# Mutating a nanobody against a TY-Chap domain protein

The target was a TY-Chap central domain-containing protein from Actinomycetota. Its binding site comprised two helical stretches and a short loop following the first.

Target sequence: MSLQTDIAASHLETLIERLTGVHKAVPDAEGDYSVHLRGATFMTRIDGDDLPICRIYAIISDGVEKTSELLEALNAINVRLTFLRIIWVRNQILMEGNHLALTMDEAEFAAKCNDIANAANAFGDALVTDFGGTARFKASQDSGYLTVREGQGPVYL

Starting nanobody: QVQLQESGGGVVGPGGSLRLACAFSGRTSNVFMFAWFRQTPGEERDFVAAILYDSDSTSYGDFVEGRFTITRDNAKNTVNLQMNFLKPEDTADYYCAAYEVDPGDSAYRYWGQGTQVTVSS

Backbone model:
């Protein structure tokens, strides 16, 4: 792990703590941080080495078949998005935003987190109902262990 | 923002047909999808059908079983639900919804007021 990646992770932890009020942001074993905001649960992580990327993502649905109807719906959403994207990958519907980790400020991080939470709440249920799978963006307030499980983060090839 | 008003609900016998209409007005430039949902008292809303704003791509809830057809008429600014072979279990309030994503990635969902469908046994 590079020095720049360590600096980026420390910066991200500070951003999470300021946004959510948690005392100490702690990643899981895969390096993902869980964020709960406005009733949505999503994840953020640092990827890359020399140019660290902050990924902020929600798993809208897990266990979803790829169909032409789904891809048309995702494309219709993506045409209207500016900073986020929504994709089908490895049987999941993912919504994500990315930023250069070292230059991302508090307002930019908060805006992306709010936009992902709002989108998940606004049309995540419709996507799950229309196209199937299991919603992963909602958290039970009675469960403190509802975090991104291993292998559920973005799966870019 | 988009505004939605449903109509066409009523009382019909089993095996009958109804056509629901959802009039949409206001700003639609950011709308990507319309849908119909239904709700019985004390339950969550169930997905019935959806149609994309920019194409005729459609999807249906499993319980529809080919009995309902969603269409969109942009000249009349309506989204319609043709319901055939109605069953008593189709009795519910039916709601139209519109889904938007604005520039800056703000997402919104708007509901109409609902229209009651009663299939009397």
């Amino acid at each position: 792990m590079s020095l720049q990646t360590d600096i980026a992770a420390s910066h991200l932890e500070t951003l999470i703590e300021r946004l959510t009020g948690v005392h100490k942001a702690v990643p899981d074993a895969e390096g993902d941080y869980s964020v709960h905001l406005r009733g949505a649960t999503f994840m953020t992580r640092i990827d890359g080495d020399d140019l660290p990327i902050c990924r902020i993502y929600a798993i809208i649905s897990d266990g979803v078949e790829k169909t032409s109807e789904l891809l048309e719906a995702l494309n219709a959403i993506n045409v209207r998005l500016t900073f986020l994207r929504i994709i089908w990958v490895r049987n999941q519907i993912l919504m994500e935003g990315n930023h250069l980790a070292l230059t991302m400020d508090e307002a930019e991080f908060a805006a992306k987190c709010n936009d992902i939470a709002n989108a998940a709440n606004a049309f995540g249920d419709a996507l799950v109902t229309d196209f199937g799978g299991t919603a992963r963006f909602k958290a039970s307030q009675d469960s403190g262990y509802l975090t991104v499980r291993e292998g559920q983060g973005p799966v870019y090839l | 923002q988009v505004q939605l008003q449903e109509s066409g609900g009523g009382v019909v016998g089993p095996g009958g047909s109804l056509r629901l209409a959802c009039a949409f007005s206001g700003r639609t430039s950011n709308v990507f999808m319309f849908a119909w949902f239904r709700q019985t008292p004390g339950e969550e809303r169930d997905f019935v059908a959806a149609i994309l704003y920019d194409s005729d791509s459609t999807s249906y809830g499993d319980f529809v079983e080919g009995r309902f057809t969603i269409t969109r008429d942009n000249a009349k600014n309506t989204v319609n639900l043709q319901m055939n072979f109605l069953k008593p279990e189709d009795t519910a309030d039916y709601y139209c919804a519109a889904y938007e994503v604005d520039p800056g990635d703000s997402a919104y969902r708007y509901w109409g007021q609902g229209t009651q469908v009663t299939v009397s046994s």

Residues are numbered sequentially along each chain, without an antibody numbering scheme. All structures and binding effects described here were computed, and none was measured. Each step applied two mutations to the incumbent, the best design up to that point.

## Step 1: L52H and G104I

L52H with G104I scored far below the starting design, and the complex could not be modelled reliably. The binder's CDR2 Leu52 had rested against target Glu72, Ala73 and Ala76, while CDR3 Gly104 grazed Thr82 and Asp115. Histidine may have been too polar for the alanines, or isoleucine too bulky for the loop.

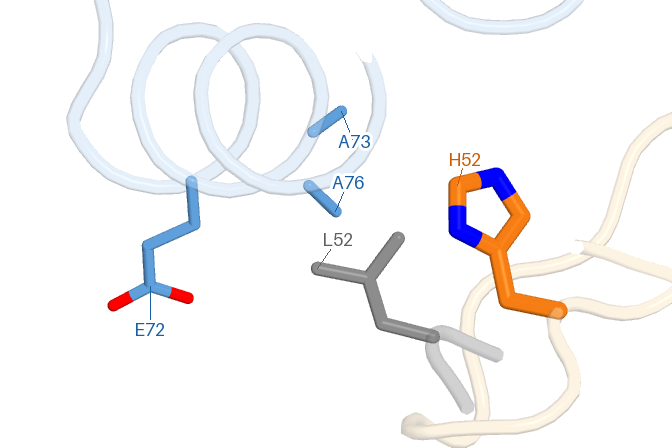
L52H beside target Glu72, Ala73 and Ala76, with the old side chain gray, the new one orange and target residues blue. These views use one predicted model apiece and draw its polar contacts as dashes; the description keeps to bonds found in a majority of the models.

## Step 2: V31E and D105H

V31E and D105H were predicted to weaken binding greatly, leaving the pose uncertain. The binder's CDR1 Val31 had hydrogen-bonded through its backbone to target Arg80. CDR3 Asp105 had nestled against the target's Leu81–Leu84 loop and Asp115, hydrogen-bonding to the backbone of Thr82, Phe83 and Leu84. Histidine probably could not reproduce that network.

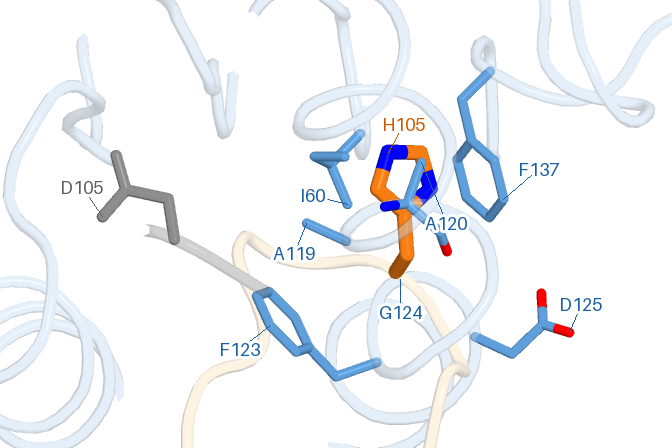
D105H, overlaid on the earlier pose, with target Ala119, Ala120, Phe123 and Asp125.

## Step 3: G104H and A107Q

For G104H and A107Q, the predicted effect was strongly negative, with no dependable binding geometry. The binder's CDR3 Ala107 had sat against target Ala119 and Phe123. Both mutations enlarged very small residues at the interface, so crowding was a plausible cause.

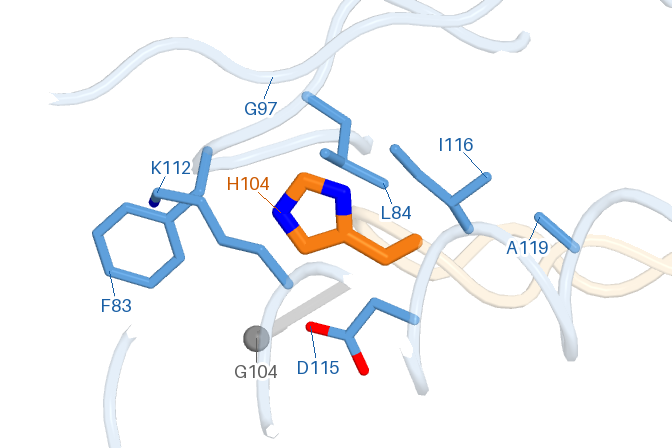
G104H, overlaid on the earlier pose, with target Phe83, Leu84, Asp115 and Ile116.

## Step 4: N30W and Y99F

N30W and Y99F came out ahead in the prediction, and both were carried forward. In CDR3, Phe99 kept tyrosine's contacts with target Phe123 and Ala126 and added Ala122. The binder's Arg109 gained hydrogen bonds to the backbone of target Asn121 and Ala122, while its Val101 lost contact with Phe123. In CDR1, Trp30 only brushed target Arg80, losing the backbone hydrogen bond Asn30 had made. Removing the tyrosine hydroxyl may have suited this nonpolar patch, but neither mutation was tested alone.

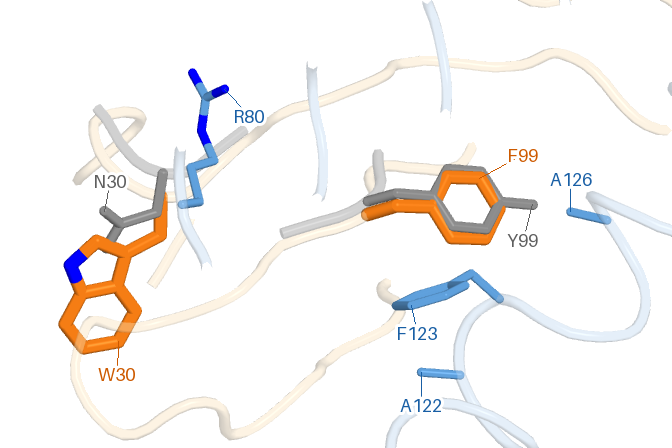
N30W and Y99F with target Arg80, Ala122, Phe123 and Ala126.

## Step 5: V101L and D105V

V101L with D105V fell far behind the new incumbent in the prediction and could not be placed with confidence. The binder's CDR3 Val101 had touched target Arg80 and Leu81, where leucine might fit less well. At binder position 105, valine offered no side-chain oxygen to hydrogen-bond with the target loop.

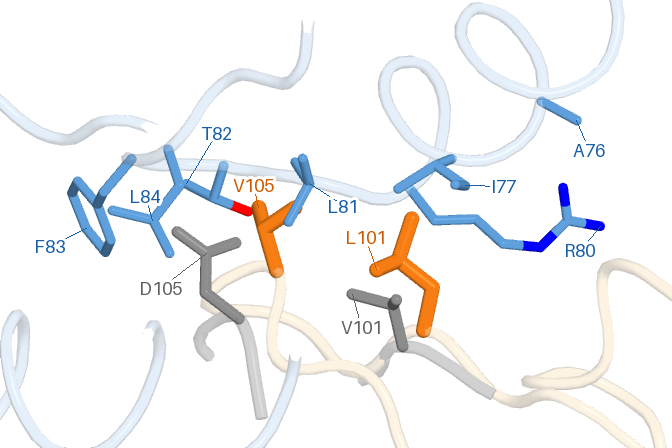
V101L and D105V, overlaid on the earlier pose, with target Arg80 through Leu84.

## Step 6: D105S and A107V

D105S and A107V scored well below the incumbent, without a trustworthy pose. Serine is shorter than the binder's Asp105 and probably could not bridge the same three target residues. Valine may also have crowded target Ala119 and Phe123.

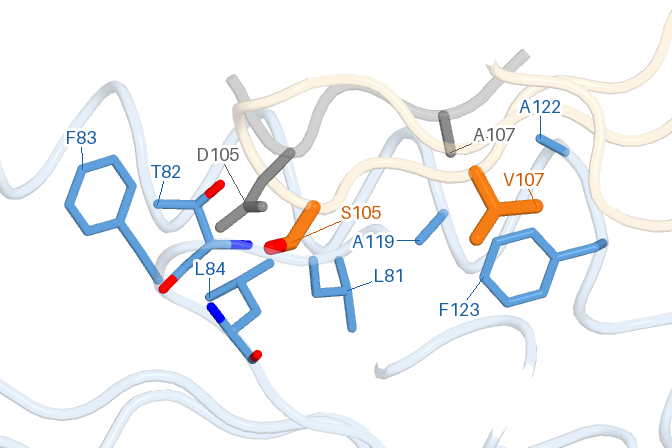
D105S and A107V, overlaid on the earlier pose, with target Leu81 through Leu84, Ala119 and Phe123.

## Step 7: V31I and D105S

The predicted effect of V31I and D105S was sharply negative, and the docking was unresolved. Isoleucine could in principle preserve the binder's backbone bond to target Arg80. Because D105S had now fared poorly with two different partners, loss of the aspartate was the likelier cause.

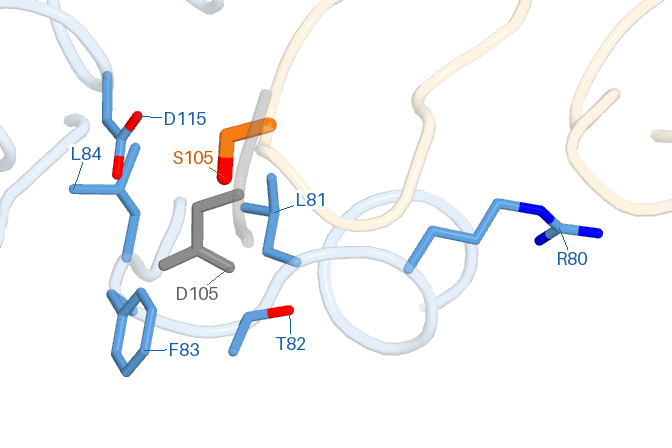
D105S with target Arg80 through Leu84 and Asp115.

## Step 8: F99W and P103Q

F99W and P103Q were predicted to weaken binding substantially, although a pose was retained. The binder's Trp99 kept target Ala126 and hydrogen-bonded to the Ala122 backbone, but lost Phe123. In CDR3, Gln103 preserved proline's backbone bond to target Thr82.

Elsewhere in the binder, Arg109 lost both backbone-directed hydrogen bonds and Ala107 lost target Ala119, while Trp30 gained a bond to Arg80 and Val101 regained Phe123. The larger ring may have displaced CDR3, or removing proline may have loosened it.

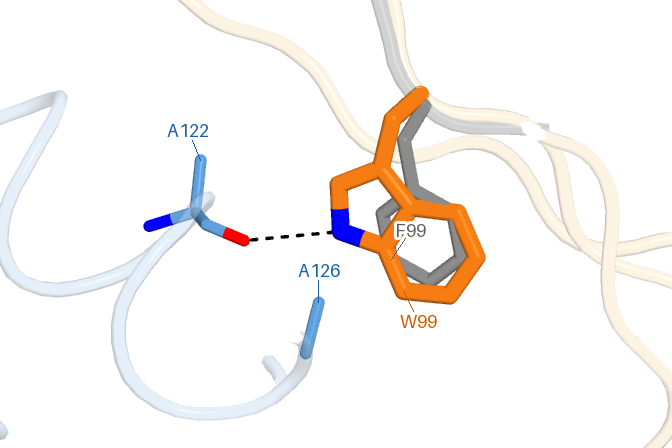
F99W with target Ala122 and Ala126, the old binder overlaid on the new pose.

## Step 9: S29Y and D105L

S29Y with D105L came out far behind in the prediction, with no settled orientation. The binder's CDR1 Ser29 had only skimmed target Arg80. Leucine resembles aspartate in shape but lacks its oxygens, which again suggested a need for polar bonds to the target loop.

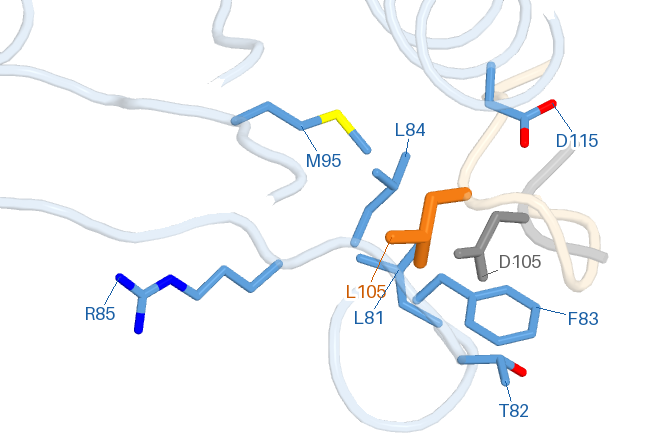
D105L, overlaid on the earlier pose, with target Leu81 through Arg85 and Asp115.

## Step 10: V31G and D54S

V31G and D54S had a large negative predicted effect, and the model found no convincing complex. The binder's CDR2 Asp54 had formed a salt bridge with target Arg80, which neutral serine cannot make. Glycine may also have loosened the CDR1 backbone that held the same arginine.

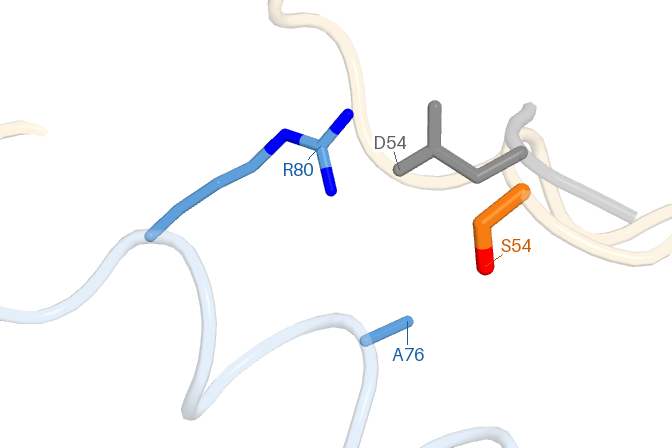
D54S, overlaid on the earlier pose, with target Ala76 and Arg80.

## Step 11: Y53E and D102Q

Y53E and D102Q were predicted to strengthen binding, and both joined the incumbent. Binder positions 53 (CDR2) and 102 (CDR3) touched target Arg80 only lightly, before and after. The binder's Trp30 gained a backbone bond to Arg80, while Phe99 lost target Ala122 and Pro103 lost its bond to Thr82. Relocating a negative charge near the arginine might have helped, but the contacts did not clearly explain the gain.

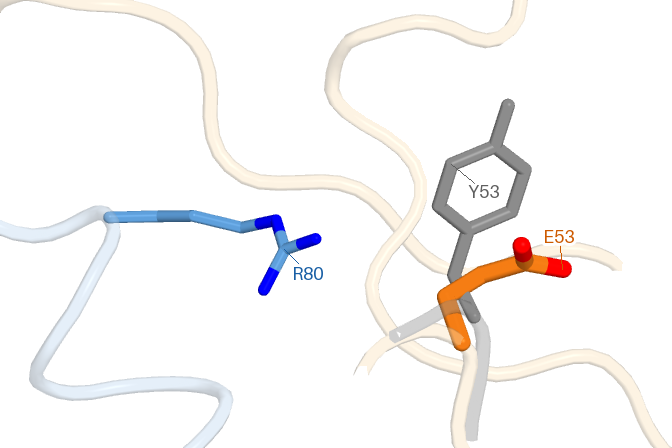
Y53E with target Arg80.

## Step 12: V31Q and F32Y

V31Q with F32Y scored far below this incumbent and yielded no reliable pose. The binder's CDR1 Phe32 had lain against target Ala76, Ile77, Arg80 and Phe123, spanning both helical stretches. An added hydroxyl could be hard to accommodate in that largely nonpolar setting, though Gln31 may have contributed.

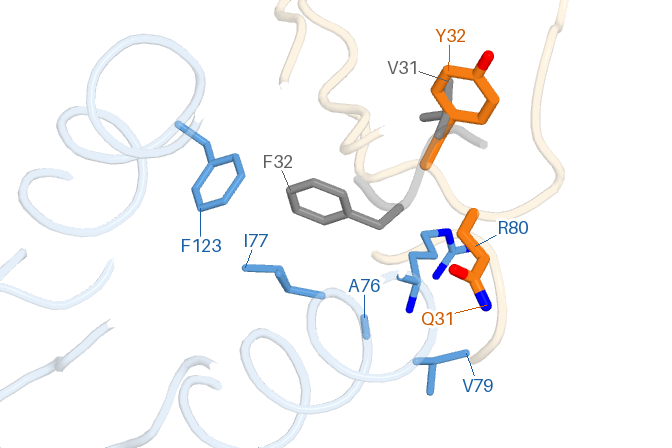
V31Q and F32Y, overlaid on the earlier pose, with target Ala76, Ile77, Arg80 and Phe123.

## Step 13: F32Y and L52E

F32Y and L52E were predicted to weaken binding markedly, with the placement left in doubt. The binder's Leu52 had covered target Glu72 and Ala73. Besides the hydroxyl at position 32, this variant risked repulsion between two glutamates.

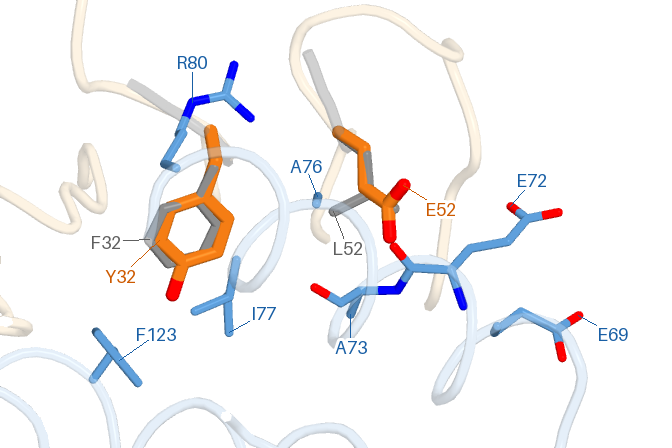
F32Y and L52E, overlaid on the earlier pose, with target Glu72, Ala73, Ile77 and Phe123.

## Step 14: F32Y and F99R

For F32Y and F99R, the predicted effect was heavily negative, and no credible arrangement emerged. Both binder phenylalanines had contacted target Phe123, so the pair brought a hydroxyl and a charge to one hydrophobic patch. F32Y had now done badly with three partners, implicating it without isolating it.

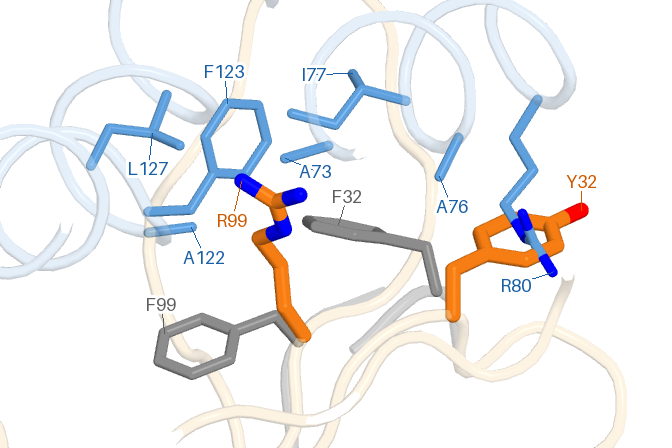
F32Y and F99R, overlaid on the earlier pose, with target Ile77, Ala122 and Phe123.

## Step 15: D54Y and D105N

D54Y with D105N trailed far behind in the prediction, its pose undetermined. Tyrosine removed the binder's salt-bridge partner for target Arg80. Asparagine removed a like charge near target Asp115, but also replaced an acceptor oxygen with a donor group, probably a poorer match for the loop's backbone amides.

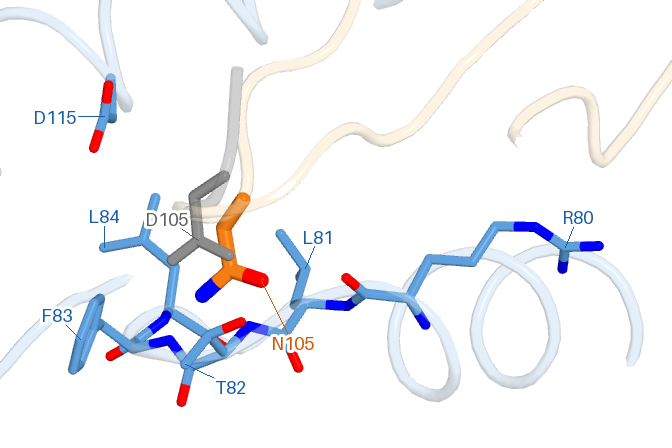
D105N, overlaid on the earlier pose, with target Arg80 through Leu84 and Asp115.

## Step 16: L52W and F99Y

L52W and F99Y scored much lower than the incumbent and could not be docked confidently. Tyrosine at binder position 99 had contacted target Phe123 and Ala126 in the starting design. Suspicion therefore fell more on tryptophan, possibly too large for the space beside target Glu72 and Ala73.

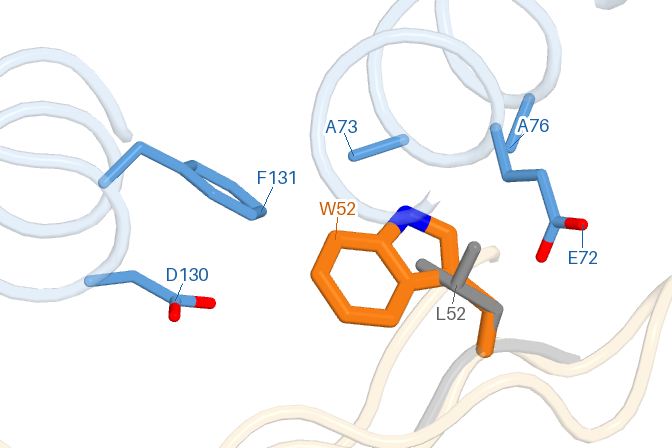
L52W, overlaid on the earlier pose, with target Glu72, Ala73 and Ala76.

## The resulting design

The best design came from step 11 and carried N30W, Y53E, Y99F and D102Q. It scored far above the starting nanobody, although its predicted interface was only moderately confident.

Final sequence: QVQLQESGGGVVGPGGSLRLACAFSGRTSWVFMFAWFRQTPGEERDFVAAILEDSDSTSYGDFVEGRFTITRDNAKNTVNLQMNFLKPEDTADYYCAAFEVQPGDSAYRYWGQGTQVTVSS

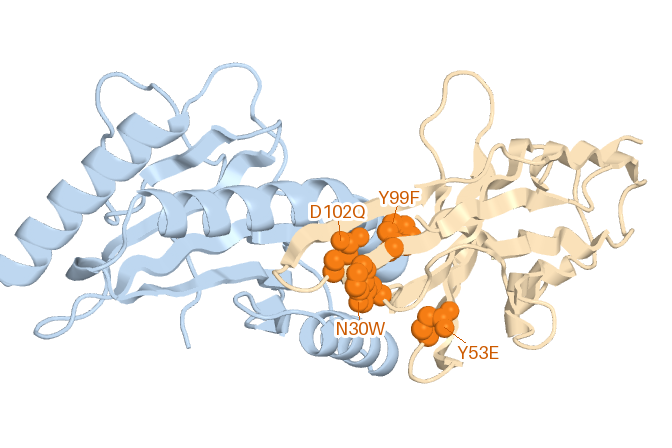
The final complex, with the target pale blue, the binder pale orange and the side chains that differ from the start as orange spheres.

## What this target wants from a binder

The predictions favored nonpolar side chains of suitable size against the helices. Binder Phe32 and Phe99 flanked target Phe123, Leu52 covered Ala73, Val101 met Leu81, and the small Ala107 fitted beside Ala119. Framework Phe37 and Phe47 extended this surface to target Ala126, Thr129 and Asp130.

They also favored specific polar partners. Target Arg80 was held by binder Asp54 and the backbone of Trp30 and Val31. Binder Asp105 engaged the target's Thr82–Leu84 backbone, and every variant replacing it fared much worse, despite the nearby like charge of target Asp115. Binder Ser57, Ser59 and Arg109 added hydrogen bonds to target Glu72, Asp130 and the Asn121–Ala122 backbone, respectively.

The predictions argued against replacing binder Asp54, Asp105 or Val31, adding polarity at 32 or 52, and adding bulk at 52, 99, 104 or 107. Because mutations always came in pairs, each single-position lesson remained an inference. Both gains came from keeping the main anchors and changing lightly contacting or peripheral positions, in one case alongside a conservative aromatic swap.